Fitting a nanobody to a DUF4102 domain-containing protein

The surface this nanobody covers combines the side of a helix with neighbouring loops, mixing hydrophobic side chains with charged ones. It belongs to the target, a DUF4102 domain-containing protein from Pseudomonadota.

Target sequence: MKFDARRAKLLQPQQHIAFDDFPGLRLEATATRRTWTYRYRSPLDGHMRQIKLGDWPAMPLAAAVVKWETKRGIRDTGEEALSH

Starting nanobody: QVQLVESGGGLVQPGGSLRLSCVASGFTSSLSKNNWFRQAPGKEREFVAGVSATGTRTYYADSVKGRFTVSRDDAKNTVYLQMNSLKPEDTGVYYCKRYDLVLGEPLWGQGTQVTVSS

Every structure and binding outcome here is a computer prediction, not a measurement. Residues are numbered sequentially along each chain rather than by an antibody scheme.

The nanobody starts with all three binding loops engaged. CDR1 meets target Asp21 and Phe22, while CDR2 lies along the target helix at Val66, Glu69 and Gly73. CDR3 reaches the target's N-terminus, its Asp21 and its hydrophobic patch of Phe22, Leu61, Ala62 and Val65. All substitutions are in the nanobody, and each mutant is made from the best design so far, the parent sequence.

What do Leu103Tyr and Gly104Ala do in CDR3? Leu103 only grazes target Lys2 and Phe3, while Gly104 forms a backbone-to-backbone hydrogen bond with Phe3.

Result: Predicted affinity is essentially unchanged, and the parent sequence stays. Ala104 keeps the hydrogen bond and rests against target Phe3, but Tyr103 finds no lasting contact. The added packing may be too minor to matter.

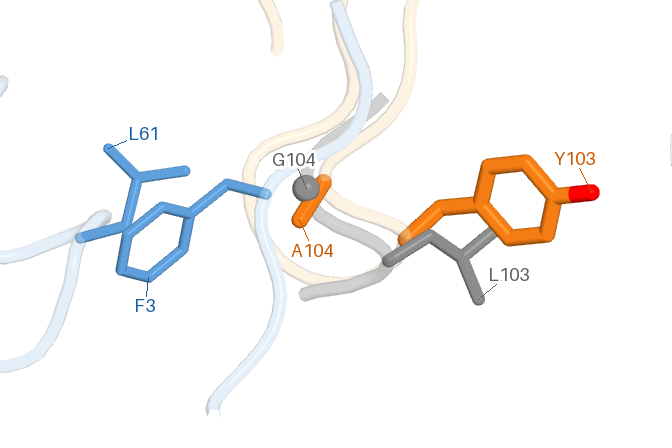
Gly104Ala and Leu103Tyr are shown with target Phe3 and Leu61, with old side chains gray, new ones orange and target residues blue. Throughout, dashed lines are the polar contacts of just the one model drawn; some don't hold up in repeat predictions, and the text doesn't count them.

How does a mutant with Lys33Glu and Tyr99Phe fare? Lys33 in CDR1 hydrogen-bonds to the backbone of target Asp21 and touches Phe22. Tyr99 in CDR3 lies against both and hydrogen-bonds to the backbone of target Met1.

Result: It ranks worse, with no reliable placement on the target. Glutamate probably repels target Asp21, and phenylalanine lacks tyrosine's hydroxyl, but the two effects cannot be separated.

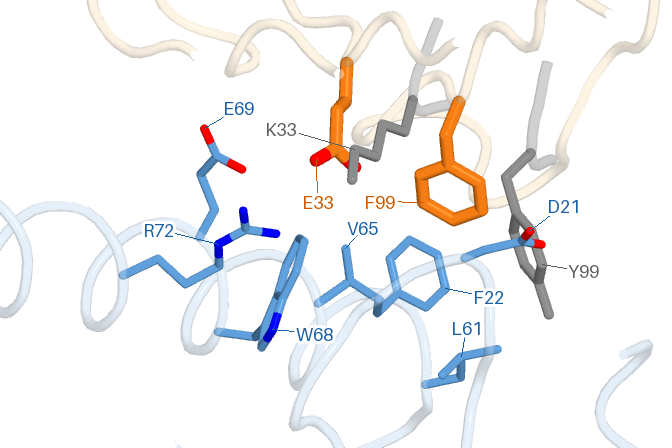
Lys33Glu and Tyr99Phe appear with target residues including Asp21, Phe22 and Val65.

What follows from Arg57Tyr and Lys97Arg? Arg57 in CDR2 rests on target Gly73, and Lys97 in CDR3 forms a salt bridge with target Asp21.

Result: Predicted affinity rises, and both substitutions enter the parent sequence. Each new residue keeps its predecessor's contact. In addition, Lys33 gains a salt bridge to target Asp21, while Ser52 hydrogen-bonds to target Glu69 and Thr54 settles against it. The pair may seat the nanobody better around these two acidic residues, though neither substitution can be credited alone.

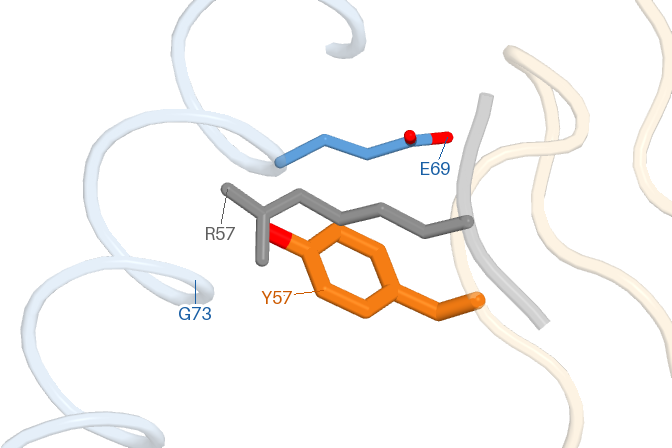
Arg57Tyr is shown with target Glu69 and Gly73.

Where do Leu31Ile and Ser52Leu take the design? Leu31 in CDR1 touches target Ala62, and Ser52 in CDR2 has its hydrogen bond to target Glu69.

Result: Predicted affinity falls sharply, and the binding arrangement becomes uncertain. Leucine cannot replace serine's side-chain hydrogen bond, and isoleucine branches closer to the backbone than leucine does. Either could contribute.

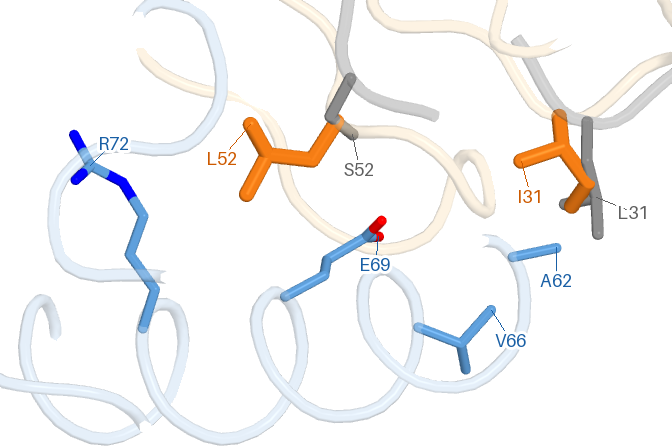
Leu31Ile and Ser52Leu are drawn with target Ala62, Val66, Glu69 and Arg72.

What happens with Lys33Tyr and Tyr99Asn? Both original residues lie against target Asp21 and Phe22, with Lys33 supplying a salt bridge to the aspartate.

Result: This mutant ranks far worse and yields no dependable complex. A likely explanation is that it removes both a positive charge beside target Asp21 and the broad ring packing at position 99.

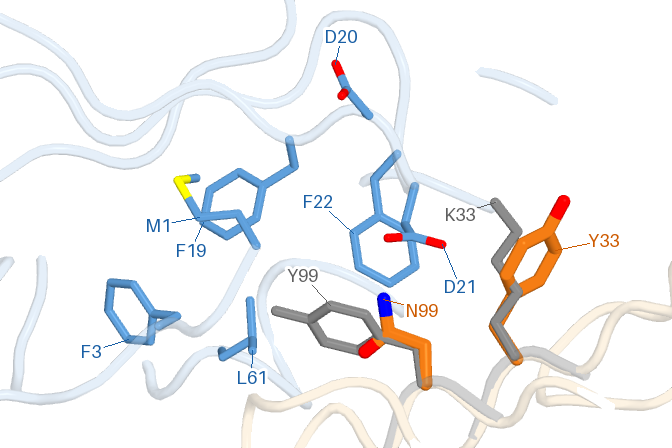
Lys33Tyr and Tyr99Asn are overlaid on the parent's pose, with target residues including Met1, Asp21 and Phe22.

Do Asn35His and Glu105Asp make a difference? Asn35 in CDR1 has no consistent target contact, whereas Glu105 in CDR3 lies against target Lys2 and forms a salt bridge with it.

Result: Predicted affinity falls steeply, and the nanobody cannot be placed with confidence. Aspartate keeps the charge but may be too short to pair well with target Lys2. Histidine could also disturb the nanobody's own packing.

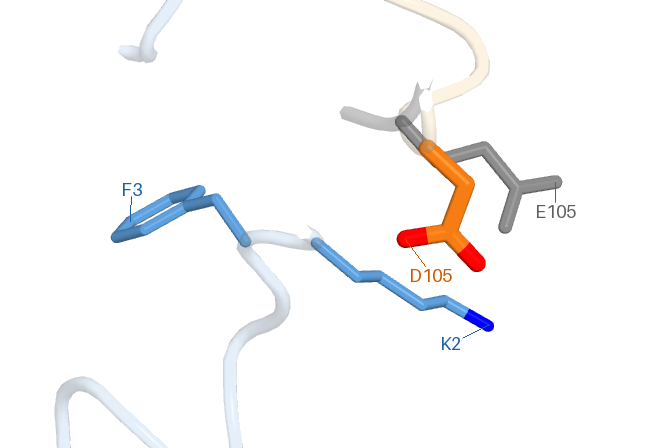
Glu105Asp is overlaid on the parent's pose beside target Lys2 and Phe3.

What about two aromatic substitutions, Lys33Phe and Thr54Tyr? Lys33 pairs with target Asp21. Thr54 in CDR2 touches target Val66 and Glu69, hydrogen-bonding to the latter through both backbone and side chain.

Result: The pair ranks far worse, without a trustworthy pose. Phenylalanine cannot form a salt bridge, and tyrosine may be too bulky for the space against the target helix.

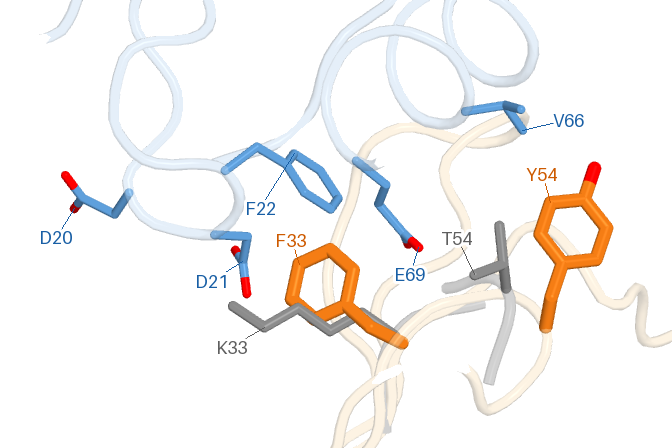
Lys33Phe and Thr54Tyr are superimposed on the parent's pose, with target residues including Asp21, Phe22, Val66 and Glu69.

How do Lys33Gly and Arg97Tyr compare with the parent sequence? Both original side chains form salt bridges with target Asp21.

Result: There is a large fall in predicted affinity, and no convincing pose emerges. Target Asp21 loses both positive partners at once, which is the most plausible cause.

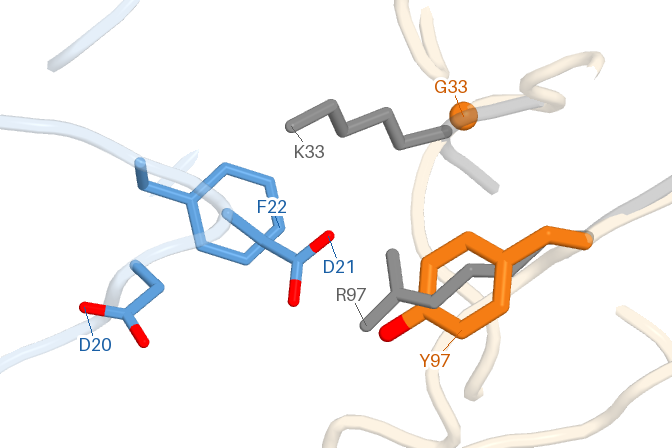
Lys33Gly and Arg97Tyr are laid onto the parent's pose with target Asp20, Asp21 and Phe22.

What comes of Thr54Ile and Thr56Ser in CDR2? Thr54 touches target Val66 and hydrogen-bonds to Glu69, while Thr56 makes no stable contact.

Result: The mutant ranks better and becomes the parent sequence. Ile54 gives up the side-chain hydrogen bond but keeps the backbone bond to target Glu69 and the packing against Val66 and Glu69. Ser56 just brushes target Glu69. Isoleucine's larger hydrophobic surface may compensate, but the contacts do not clearly explain the gain.

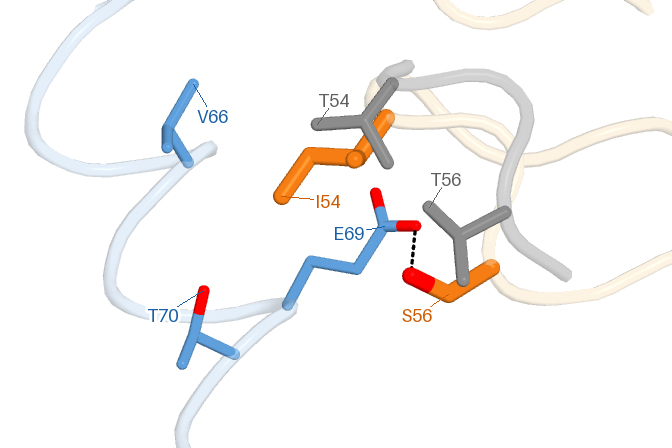
Thr54Ile and Thr56Ser appear with target Val66, Glu69 and Thr70.

What is the effect of Gly55Arg with Glu105Trp? Gly55 in CDR2 lightly touches target Glu69, and Glu105 pairs with target Lys2.

Result: Predicted affinity falls a long way, leaving the pose unresolved. Tryptophan removes the charge that complements target Lys2. Arginine might seem suited to target Glu69, but the loop may depend on glycine's flexibility.

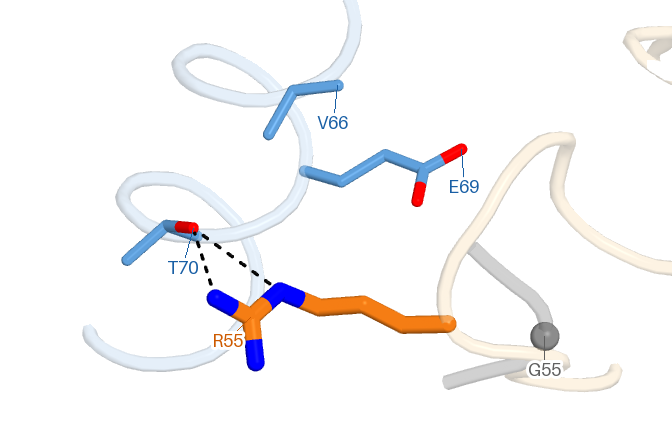
Gly55Arg is shown with target Val66, Glu69 and Thr70.

How does the interface respond to Lys33Trp and Ile54His? Lys33 bonds to target Asp21 and touches Phe22, while Ile54 sits against target Val66 and Glu69.

Result: The mutant ranks far worse, and the nanobody shifts. Trp33 lies against target Phe22 and Val65, His54 has no steady partner, and Ser52 and Ala53 lose their hydrogen bonds to target Glu69. Nanobody Asn35, Phe37 and Phe47 pick up target Asp21, Asp20 and Pro23, respectively, but these contacts apparently cannot replace the lost polar bonds.

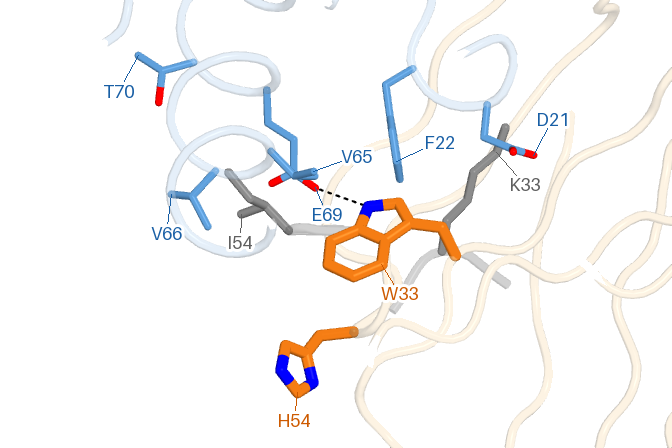
Lys33Trp and Ile54His are drawn with target residues including Asp21, Phe22, Val65 and Glu69.

What if two side chains shrink, through Ile54Val and Ser56Gly? Ile54 touches target Val66 and Glu69, with a backbone hydrogen bond to the latter, which Ser56 only skims.

Result: Predicted affinity falls markedly. Val54 retains only target Val66, Lys33 loses its bonds to target Asp21, and Tyr57 leaves target Gly73. Nanobody Lys33, Ser52 and Tyr59 gain packing against target Trp68, Glu69 and Arg72, respectively. A looser, less bulky CDR2 may let the interface slip.

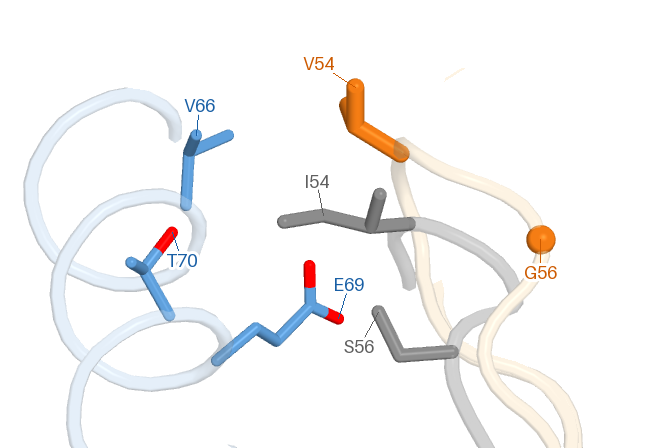
Ile54Val and Ser56Gly are shown with target Val66, Glu69 and Thr70.

Where does a mutant with Arg97His and Gly104Val rank? Arg97 forms a salt bridge with target Asp21, and Gly104 bonds to the backbone of target Phe3.

Result: It ranks far worse, and its position on the target is uncertain. Histidine is shorter than arginine and mostly neutral, so the salt bridge is probably lost. Branched valine may also crowd a backbone pairing that accommodates alanine.

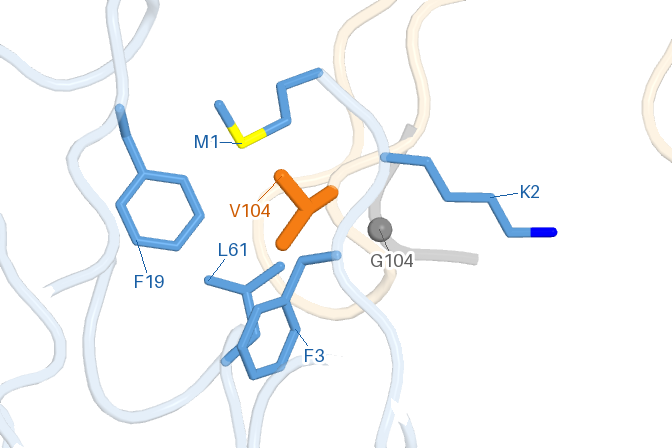
Gly104Val is overlaid on the parent's pose, with target residues including Lys2, Phe3 and Phe19.

What do Ala53Val and Ile54Thr bring to CDR2? Both original residues hydrogen-bond through their backbones to target Glu69, and Ile54 also rests against that residue and target Val66.

Result: Predicted affinity rises, and both substitutions are carried forward. The backbone bonds persist, Val53 adds packing against target Val65, and Thr54 restores its side-chain bond to target Glu69, although Tyr57 loses touch with target Gly73. The added hydrophobic contact and the recovered hydrogen bond may both help.

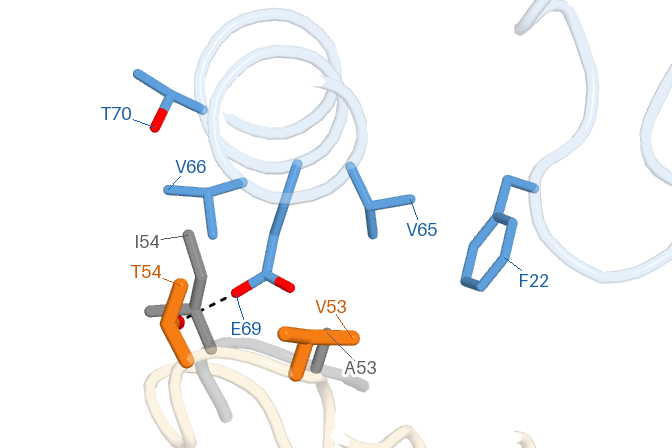
Ala53Val and Ile54Thr appear with target residues including Val65, Val66 and Glu69.

How do two arginines, Tyr99Arg and Leu103Arg, fare in CDR3? Tyr99 lies against target Asp21 and Phe22, while Leu103 scarcely reaches target Lys2 and Phe3.

Result: The mutant ranks far worse, with no reliable complex to inspect. Arg99 could attract target Asp21 but gives up the aromatic ring beside Phe22, and Arg103 may repel target Lys2.

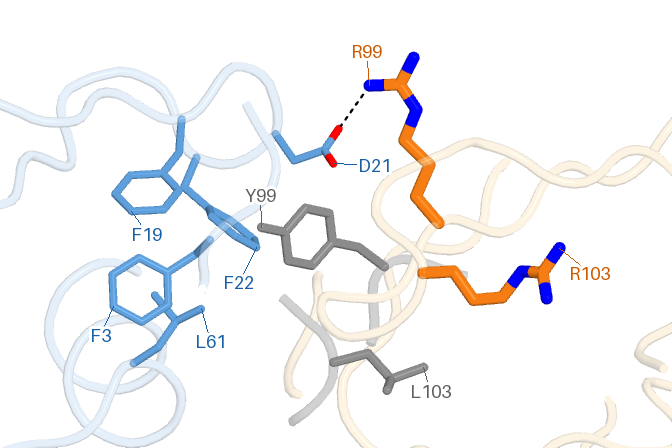
Tyr99Arg and Leu103Arg are drawn with target residues including Phe3, Asp21 and Phe22.

What happens when Ser52Leu is paired with Tyr57His? Ser52 hydrogen-bonds to target Glu69, and Tyr57 now leans on the same residue.

Result: Predicted affinity falls, so the parent sequence stays. Leu52 lies against target Trp68 and Glu69, His57 still touches target Glu69, and Thr54 loses target Val66. Both mutants containing Leu52 rank below their parents, suggesting that a small hydrogen-bond donor suits this position, although neither tests it alone.

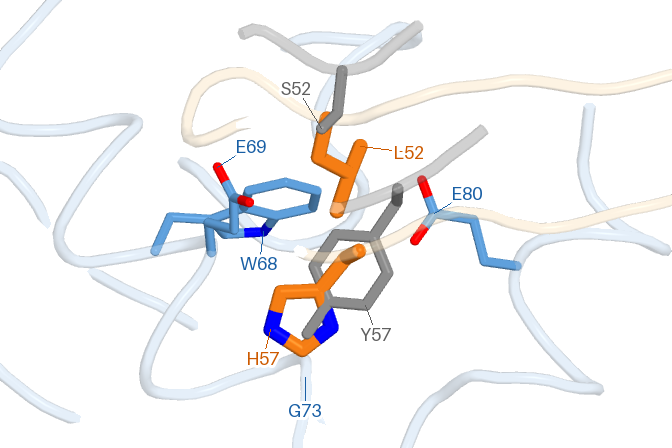
Ser52Leu and Tyr57His are shown with target residues including Trp68, Glu69 and Gly73.

The best design overall carries Ala53Val, Thr56Ser, Arg57Tyr and Lys97Arg, with position 54 back at threonine. It ranks far better than the starting nanobody, and its interface is predicted with moderate confidence.

Final nanobody: QVQLVESGGGLVQPGGSLRLSCVASGFTSSLSKNNWFRQAPGKEREFVAGVSVTGSYTYYADSVKGRFTVSRDDAKNTVYLQMNSLKPEDTGVYYCRRYDLVLGEPLWGQGTQVTVSS

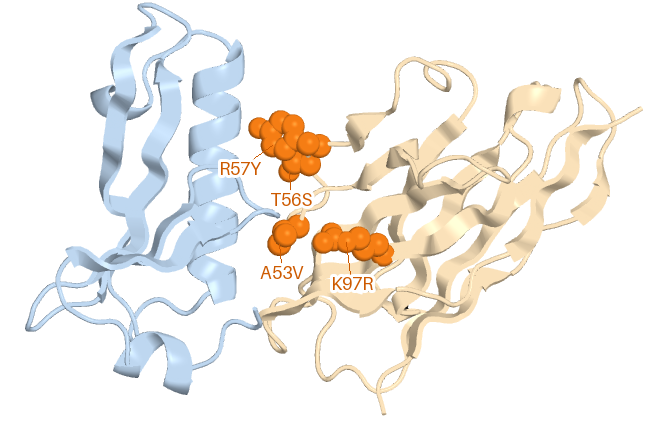
The whole final complex shows the target in pale blue, the nanobody in pale orange and the side chains that differ from the start as orange spheres.

Against this target, the predictions favor a binder that satisfies two acidic residues and covers the hydrophobic surface between them. Target Asp21 is best served by long, positive side chains, Lys33 and Arg97. Target Glu69 takes hydrogen bonds from Ser52 and the backbone at positions 53 and 54. Branched side chains there fit the helix: valine at 53 against target Val65, and threonine or isoleucine at 54 against target Val66. Tyr57 adds packing alongside.

In CDR3, the favored design keeps aromatic Tyr99 against target Phe22, Leu101 (never varied) on the hydrophobic patch, a small residue at 104 for backbone pairing with target Phe3, and glutamate at 105 beside target Lys2. Because the substitutions come in pairs, these individual preferences remain inferences. The predictions weigh against removing the positive charge at 33 or 97, putting leucine at 52 or a ring at 54, shrinking 54 and 56 together, and trading the polar bonds for extra bulk.